Scientist: The target is the ACT domain of GTP pyrophosphokinase from Photobacterium angustum: TVRVTASERNGLLKELTNTLMNEKVKVAGMKSRVDYKKQMSIMDFELELTDLEVLGRVLKRIEQVKDVAEAKRLYG

The starting binder is an antibody Fv: VH: QVQLVQSGAEVKKPGASVKVSCKAFGYTFGDYLIHWVRQAPGQGLEWVGWIYPPLGLTNYAQKFQGRVTMTRDTSISTAYMELSRLRSDDTAVYYCAREDLGEDSPSLMDYWGQGTMVTVSS VL: DIQMTQSPSSVSASVGDRVTIACRASQNVNNNLNWYQQRPGKAPQLLIYAASNLQSGVPSRFSGSGSGTDFTLTINSLQPEDFATYYCQQLSFLGATFGGGTKLEIK

The two are predicted to dock like this:
Amino acid sequence: TVRVTASERNGLLKELTNTLMNEKVKVAGMKSRVDYKKQMSIMDFELELTDLEVLGRVLKRIEQVKDVAEAKRLYG
Amino acid sequence: QVQLVQSGAEVKKPGASVKVSCKAFGYTFGDYLIHWVRQAPGQGLEWVGWIYPPLGLTNYAQKFQGRVTMTRDTSISTAYMELSRLRSDDTAVYYCAREDLGEDSPSLMDYWGQGTMVTVSS
Amino acid sequence: DIQMTQSPSSVSASVGDRVTIACRASQNVNNNLNWYQQRPGKAPQLLIYAASNLQSGVPSRFSGSGSGTDFTLTINSLQPEDFATYYCQQLSFLGATFGGGTKLEIK
């Protein structure tokens, strides 16, 4: 699971999913919520990954998307 | 001409499931979210969730998590909503509506389906 | 969750009247506030988006104003076809919240 924390805007979902598709990462699902204290959207993407180097590149690319504050792997 | 056409009315018993369809015409199906919104008789509008057709990604209102499943068939530009373990208070008209997901587009639901009445009774 | 509170819940008015409907968000939604009209037995139709912009084909007697948490829909010179229920809506890709609705009835 990769958690993306971002300032909400229209088009963010499309840009994030295009980023994942360009890295040829298969997306199995997504859950989302709002952190009202931080005024941020939190999106948990379930990714099907083959290795950790792909994960590292994906996280880096997602953090480069406008209005994204953080992208990280969730352990569990 | 943009149009969303929904499947016909359903009568179900408590504990059953219902699957409502929403067929899109006149636009590129993959450029828009499909929202589902319901309205119980005499009541206001209640958001159920959305599906993003290209990847089949979904986002459900917490109230419906675990009971609703949204799917699509991109080859026929059709979205589906299935609600399981039906109760009498699920009796409502269920609407689909589209939202342009483009970066420069405002967040709004500009076209709505005609609605599908789902009645849950013993 | 964001709560949307509409007032009044109903209003009686005559053709030609000016009607004002209020919508309050429980948190700042900037200008991400839409207004919909719903005639009996019909699906909702978009009237106003981003607080103040008229949707294509909507008569100029409709206007929207406000930002942040307090928003207003105004109908000038009420017409017979305007008797319907009106809903405000906050919308993001994280979900939508509708106000409870305002039923506009002919006096």

What does the site look like?

Colleague: I mark antibody residues H: or L:, numbered sequentially along each chain, and leave target residues unprefixed. The heavy chain covers a largely hydrophobic patch where a helix meets a strand. H:Trp50 lies against Leu13 and Met30, H:Tyr52 and H:Leu55 meet Thr17, and H:Leu57 spans Val27, Gly29 and Met30. H:Asp31 forms a salt bridge with Lys14, and the CDR-H3 backbone hydrogen-bonds to Asn10. From the light chain, L:Phe93 reaches Leu12, Leu13 and Met43. All structures and outcomes here are computed rather than measured, so they may be mistaken.

Scientist: What does H:E103T do in the first round?

Colleague: It ranks about the same, so the start remains the incumbent, our running best. The CDR-H3 glutamate sits near the similarly charged Glu15, yet removing that possible repulsion brings no gain. Threonine cannot be placed reliably, so its contacts are unknown.

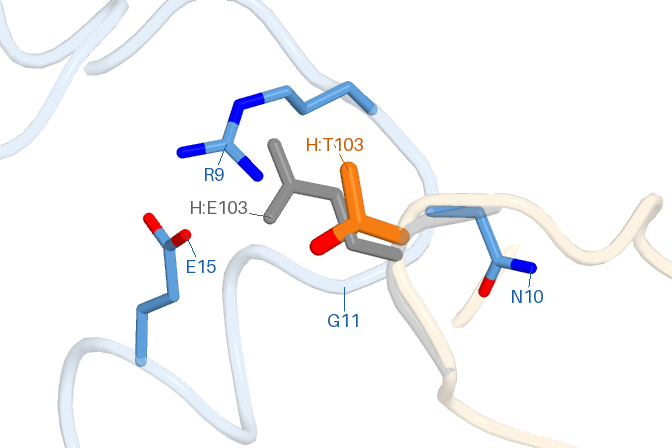
H:E103T is shown with the old side chain gray, the new one orange, and target Arg9, Asn10, Gly11 and Glu15 blue. Here and below, any dashes link polar atoms that lie close in one sampled model; some don't hold up in repeat predictions, and the text doesn't count them.

Scientist: And L:L94S, in CDR-L3?

Colleague: It ranks better and becomes the incumbent. Leucine rests against Glu8 and Ser41, whereas serine meets Ser32 and Arg33. L:Asn28 and L:Asn30 gain hydrogen bonds to Gln39, although some contacts go, including that of L:Phe93 with Met43. A small polar residue may let the light chain settle more comfortably along these polar strand residues.

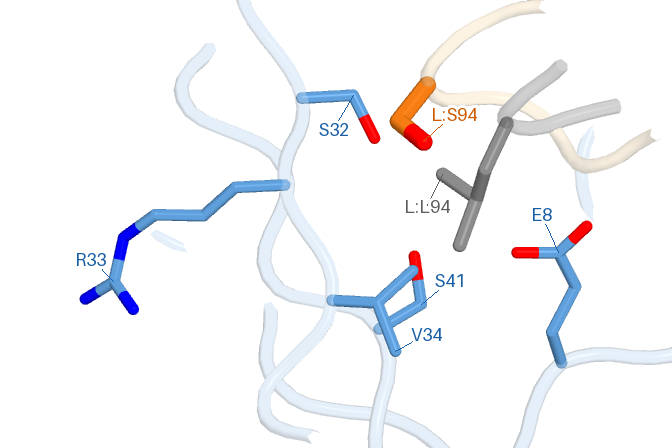
L:L94S is shown with target Glu8, Ser32, Arg33 and Ser41.

Scientist: How does H:Y52L fare in CDR-H2?

Colleague: Predicted affinity is essentially unchanged, and tyrosine stays. In the incumbent it touches Lys14 and Thr17. Leucine keeps only Thr17, while H:Leu33 picks up Leu13. An aliphatic side chain can apparently stand in for the ring.

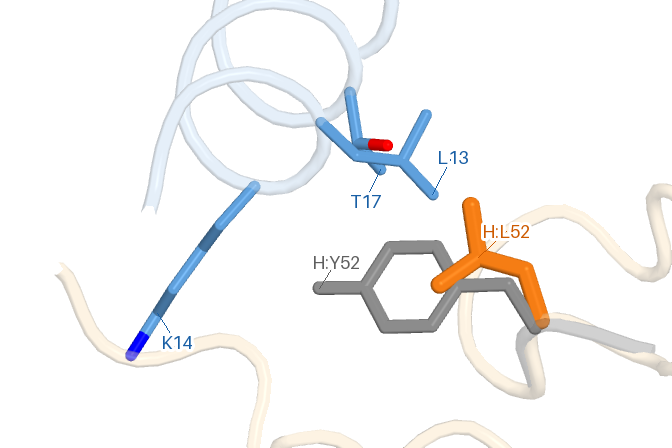
H:Y52L is shown with target Leu13, Lys14 and Thr17.

Scientist: What about H:T58W, in the same loop?

Colleague: It ranks level with the incumbent and is not kept. Threonine only grazes Met30, while tryptophan lies over Ala28 and Gly29 and hydrogen-bonds to the Ala28 backbone. The contacts do not explain why this extra coverage earns nothing.

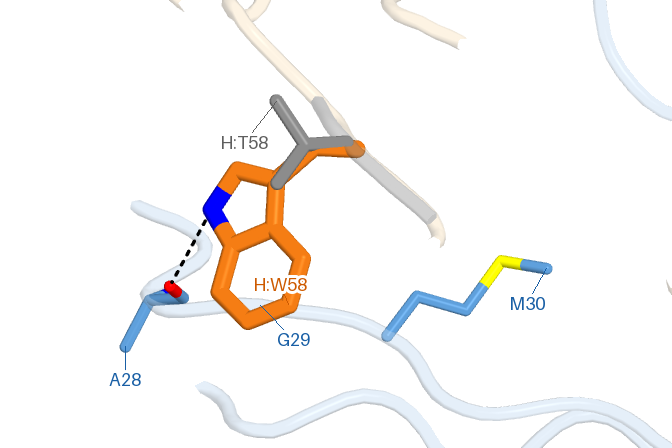
H:T58W is shown with target Ala28, Gly29 and Met30.

Scientist: And next door, H:L57Y?

Colleague: The ranking hardly moves, so leucine stays. Tyrosine retains leucine's contacts with Val27, Met30 and Phe45, reaches Leu13 and hydrogen-bonds to Thr17. Losses elsewhere, including the H:Ser105 backbone bond to Asn10, may offset those gains. The patch seems to accept either large side chain.

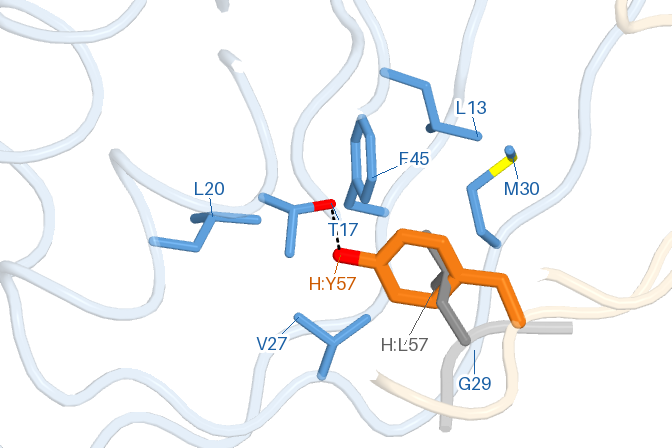
H:L57Y is shown with target Leu13, Thr17, Val27, Met30 and Phe45.

Scientist: What happens with H:P106Y in CDR-H3?

Colleague: It is predicted to bind about as well, and the incumbent stands. Proline brushes Asn10, and tyrosine bonds to it through the backbone. The new ring finds no steady partner, which may be why it adds little.

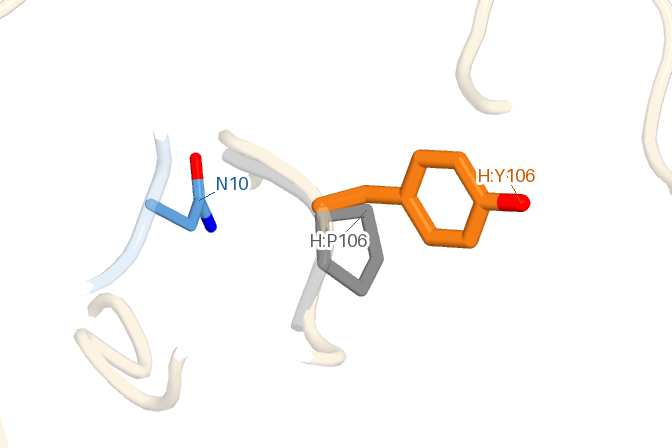
H:P106Y is shown with target Asn10.

Scientist: How about H:P54L + L:F93I?

Colleague: Predicted affinity increases, and both substitutions are carried forward. In CDR-H2, leucine meets Met21 as proline does. In CDR-L3, isoleucine keeps phenylalanine's backbone bond to Glu8 and its contacts with Glu8 and Leu13, but exchanges Leu12 for Met43. H:Asn59 gains a hydrogen bond to Ser32 and H:Leu101 meets Lys14, while the H:Asp31 salt bridge goes. Branched aliphatic side chains may fit these nonpolar surfaces better, but neither substitution can be credited alone.

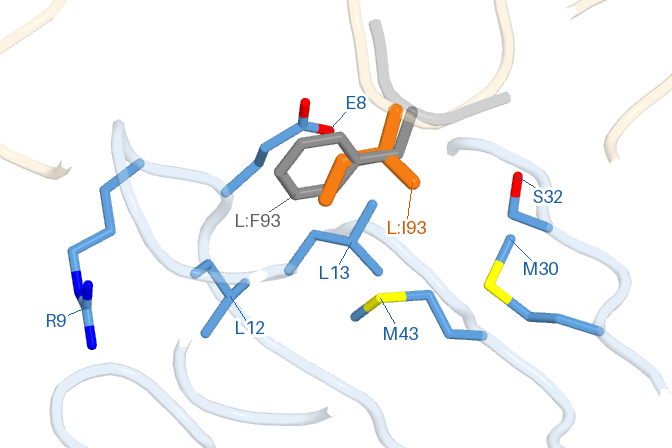
L:F93I is shown with target Glu8, Leu12, Leu13 and Met43.

Scientist: What comes of H:Y52F + H:L57N?

Colleague: That pair ranks far lower and is dropped. Phenylalanine keeps the Thr17 contact and adds Leu13 and Lys14. Asparagine, however, only skims the surface where leucine rests against Val27 and Met30. Poor coverage of that hydrophobic patch by a polar amide is a plausible cause, though the round does not isolate it. The H:Asp31 salt bridge returns without rescuing the design.

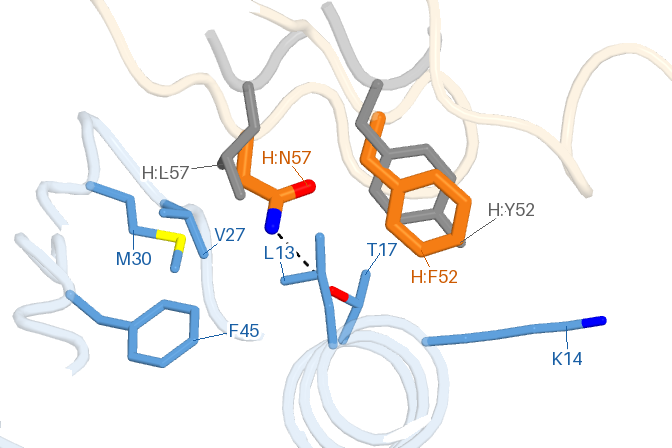
H:Y52F + H:L57N is shown with target Leu13, Lys14, Thr17, Val27 and Met30.

Scientist: And L:N28Y + L:S92V?

Colleague: Together they are predicted to stabilize the complex, giving a new incumbent. In CDR-L1, tyrosine preserves asparagine's backbone bond and packing with Gln39. In CDR-L3, valine sits against Glu8, which serine scarcely reaches. H:Leu33 gains Leu13 and L:Gln90 hydrogen-bonds to Tyr36, while L:Asn30 loses its bond to Gln39. The bulkier side chains may fill this edge more snugly, with the share of each unknown.

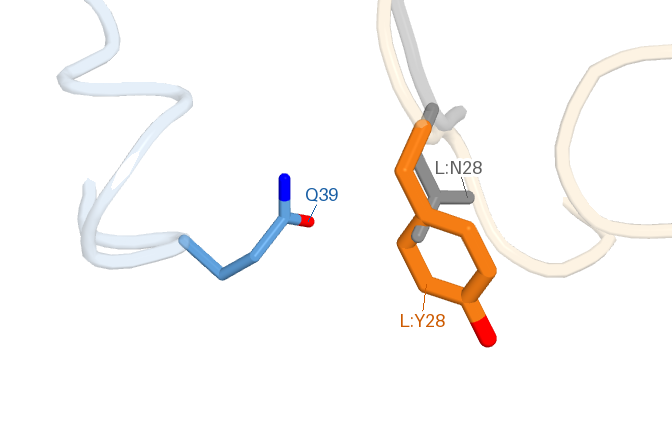
L:N28Y is shown with target Gln39.

Scientist: What does H:Y52P do?

Colleague: Predicted affinity decreases sharply, so tyrosine remains. Its ring lies on Thr17, whereas the proline variant has no dependable modelled arrangement. Proline restricts the backbone and lacks an amide hydrogen, so it may distort CDR-H2, but that is only an inference.

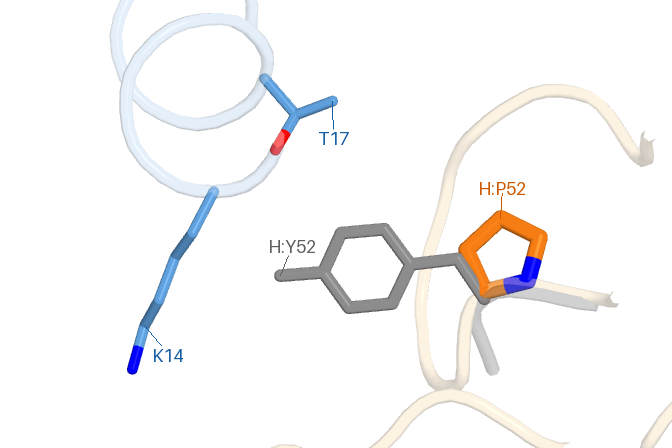
H:Y52P is laid onto the earlier design's pose, with target Lys14 and Thr17.

Scientist: And H:Y52L + H:L108I?

Colleague: They rank about the same as the incumbent, and neither is adopted. Leucine again preserves the Thr17 contact. Position H:108 in CDR-H3 makes no lasting contact with either side chain, and a new hydrogen bond from H:Ser107 to Asn10 brings no evident benefit.

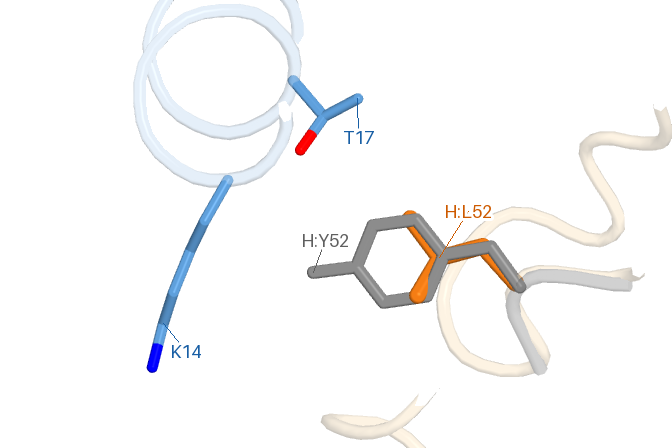
H:Y52L is shown with target Lys14 and Thr17.

Scientist: Where does H:S105Y + L:I93Q land?

Colleague: It is predicted to bind far worse and is set aside. In CDR-H3, tyrosine keeps serine's backbone bond to Asn10. Glutamine still touches Leu13 but gives up isoleucine's hold on Glu8 and Met43, and H:Leu57 and H:Asn59 lose Met30. A polar amide probably suits the space between Leu13 and Met43 poorly, although the tyrosine may contribute.

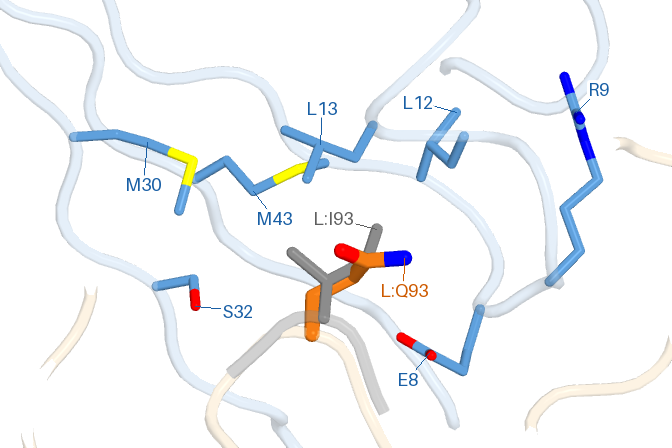
L:I93Q is shown with target Glu8, Leu13, Met30 and Met43.

Scientist: What about H:W50Y + H:S105I?

Colleague: This variant ranks lower, so the incumbent holds. The CDR-H2 tryptophan bridges Leu13 and Met30, while tyrosine reaches only Met30. Isoleucine retains the backbone bond to Asn10, and H:Glu103 moves near Glu15. The larger ring may be needed to span helix and strand, but the two substitutions cannot be separated here.

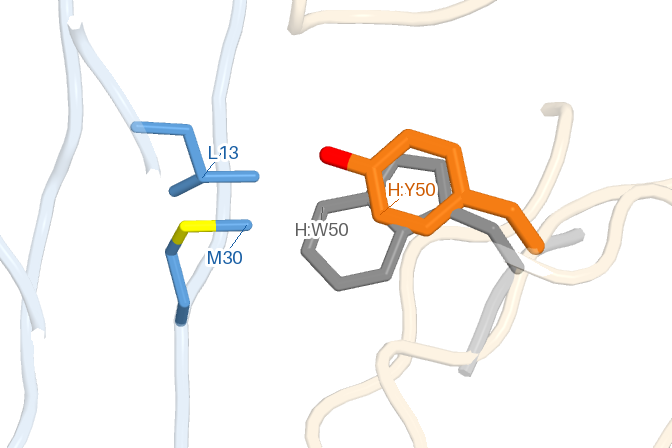
H:W50Y is shown with target Leu13 and Met30.

Scientist: And L:I93S by itself?

Colleague: It is predicted to destabilize the complex greatly, and isoleucine stays. Serine keeps the backbone bond to Glu8 and adds hydrogen bonds to Glu8, Ser32 and Ser41, but loses Leu13 and Met43. H:Asn59 also lets go of Met30 and Ser32. Because this round isolates the position, it suggests that hydrophobic bulk matters more here than added hydrogen bonds, which fits the glutamine result too.

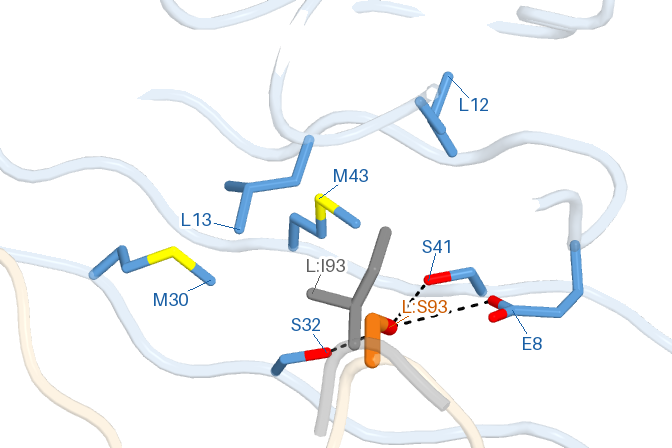
L:I93S is shown with target Glu8, Leu13, Ser32, Ser41 and Met43.

Scientist: How does H:E103H compare?

Colleague: It ranks worse and is not kept. Glutamate lightly touches Asn10 and Gly11, and histidine adds only glancing contacts with Arg9 and Glu15. These do not explain the drop, though lost packing elsewhere might: H:Leu33 leaves Leu13, H:Leu54 leaves Met21 and H:Leu57 leaves Met30.

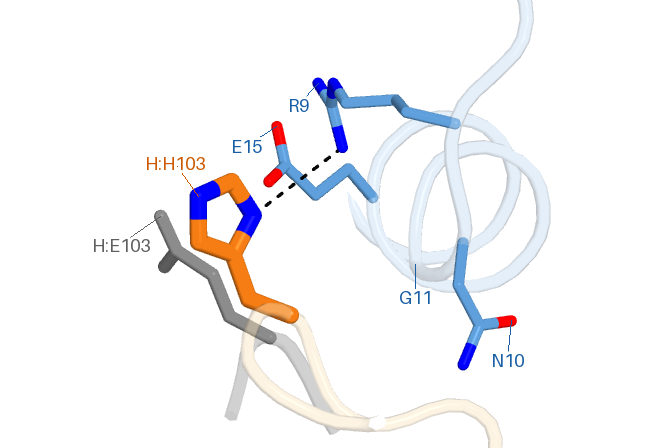
H:E103H is shown with target Arg9, Asn10, Gly11 and Glu15.

Scientist: And H:Y52H + H:S105Q?

Colleague: Predicted affinity decreases steeply, leaving the incumbent in place. Histidine meets Leu13 instead of tyrosine's partner Thr17, and both H:Leu33 and H:Leu101 lose Leu13. Glutamine keeps the backbone bond to Asn10. A more polar ring may unsettle the cluster around Leu13, but every pair that replaces H:Ser105 ranks lower, so histidine cannot take sole blame.

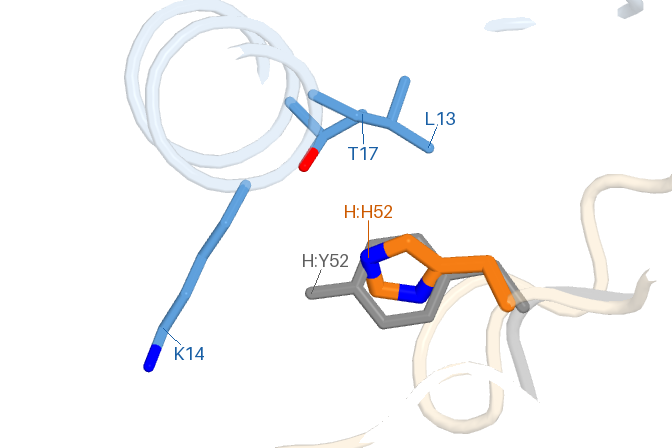
H:Y52H is shown with target Leu13, Lys14 and Thr17.

Scientist: Which design is best overall?

Colleague: The one carrying H:P54L + L:N28Y + L:S92V + L:F93I + L:L94S. It ranks far better than the start, and its interface is predicted with confidence. Its sequence is: VH: QVQLVQSGAEVKKPGASVKVSCKAFGYTFGDYLIHWVRQAPGQGLEWVGWIYPLLGLTNYAQKFQGRVTMTRDTSISTAYMELSRLRSDDTAVYYCAREDLGEDSPSLMDYWGQGTMVTVSS VL: DIQMTQSPSSVSASVGDRVTIACRASQYVNNNLNWYQQRPGKAPQLLIYAASNLQSGVPSRFSGSGSGTDFTLTINSLQPEDFATYYCQQLVISGATFGGGTKLEIK

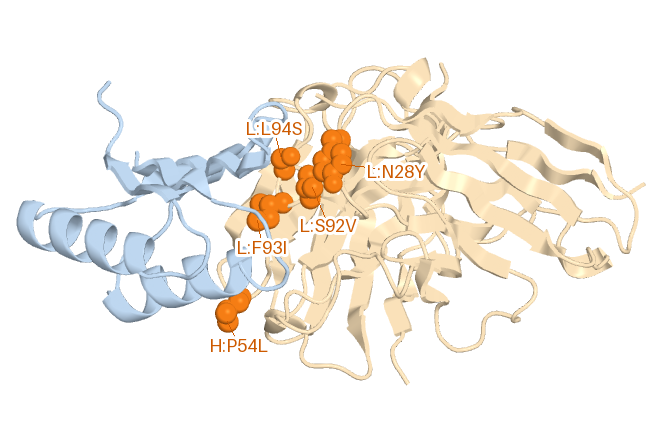
The whole final complex is shown with the target pale blue, the binder pale orange, and side chains that differ from the start as orange spheres.

Scientist: So what does this target want from a binder?

Colleague: The predictions favor hydrophobic coverage of Leu13, Met30 and Met43. That means a nonpolar side chain such as isoleucine at L:93, leucine or tyrosine at H:57, and probably tryptophan at H:50. Along the helix, tyrosine or leucine at H:52 covers Thr17, and leucines at H:54 and H:55 cover Met21.

Around that core, they favor a small serine at L:94 and, as a pair, tyrosine at L:28 with valine at L:92. The best design also uses backbone hydrogen bonds to Glu8, Asn10, Gly11 and Gln39, with the amides of H:Asn59 and L:Gln90 bonding to Ser32 and Tyr36.

They argue most directly against serine at L:93, proline at H:52 and histidine at H:103. Paired rounds also cast doubt on glutamine at L:93, asparagine at H:57, histidine or phenylalanine at H:52, and larger residues at H:105. Extra bulk at H:58 or H:106 brings no predicted gain, and new hydrogen bonds appear to be a poor trade for lost packing in the core.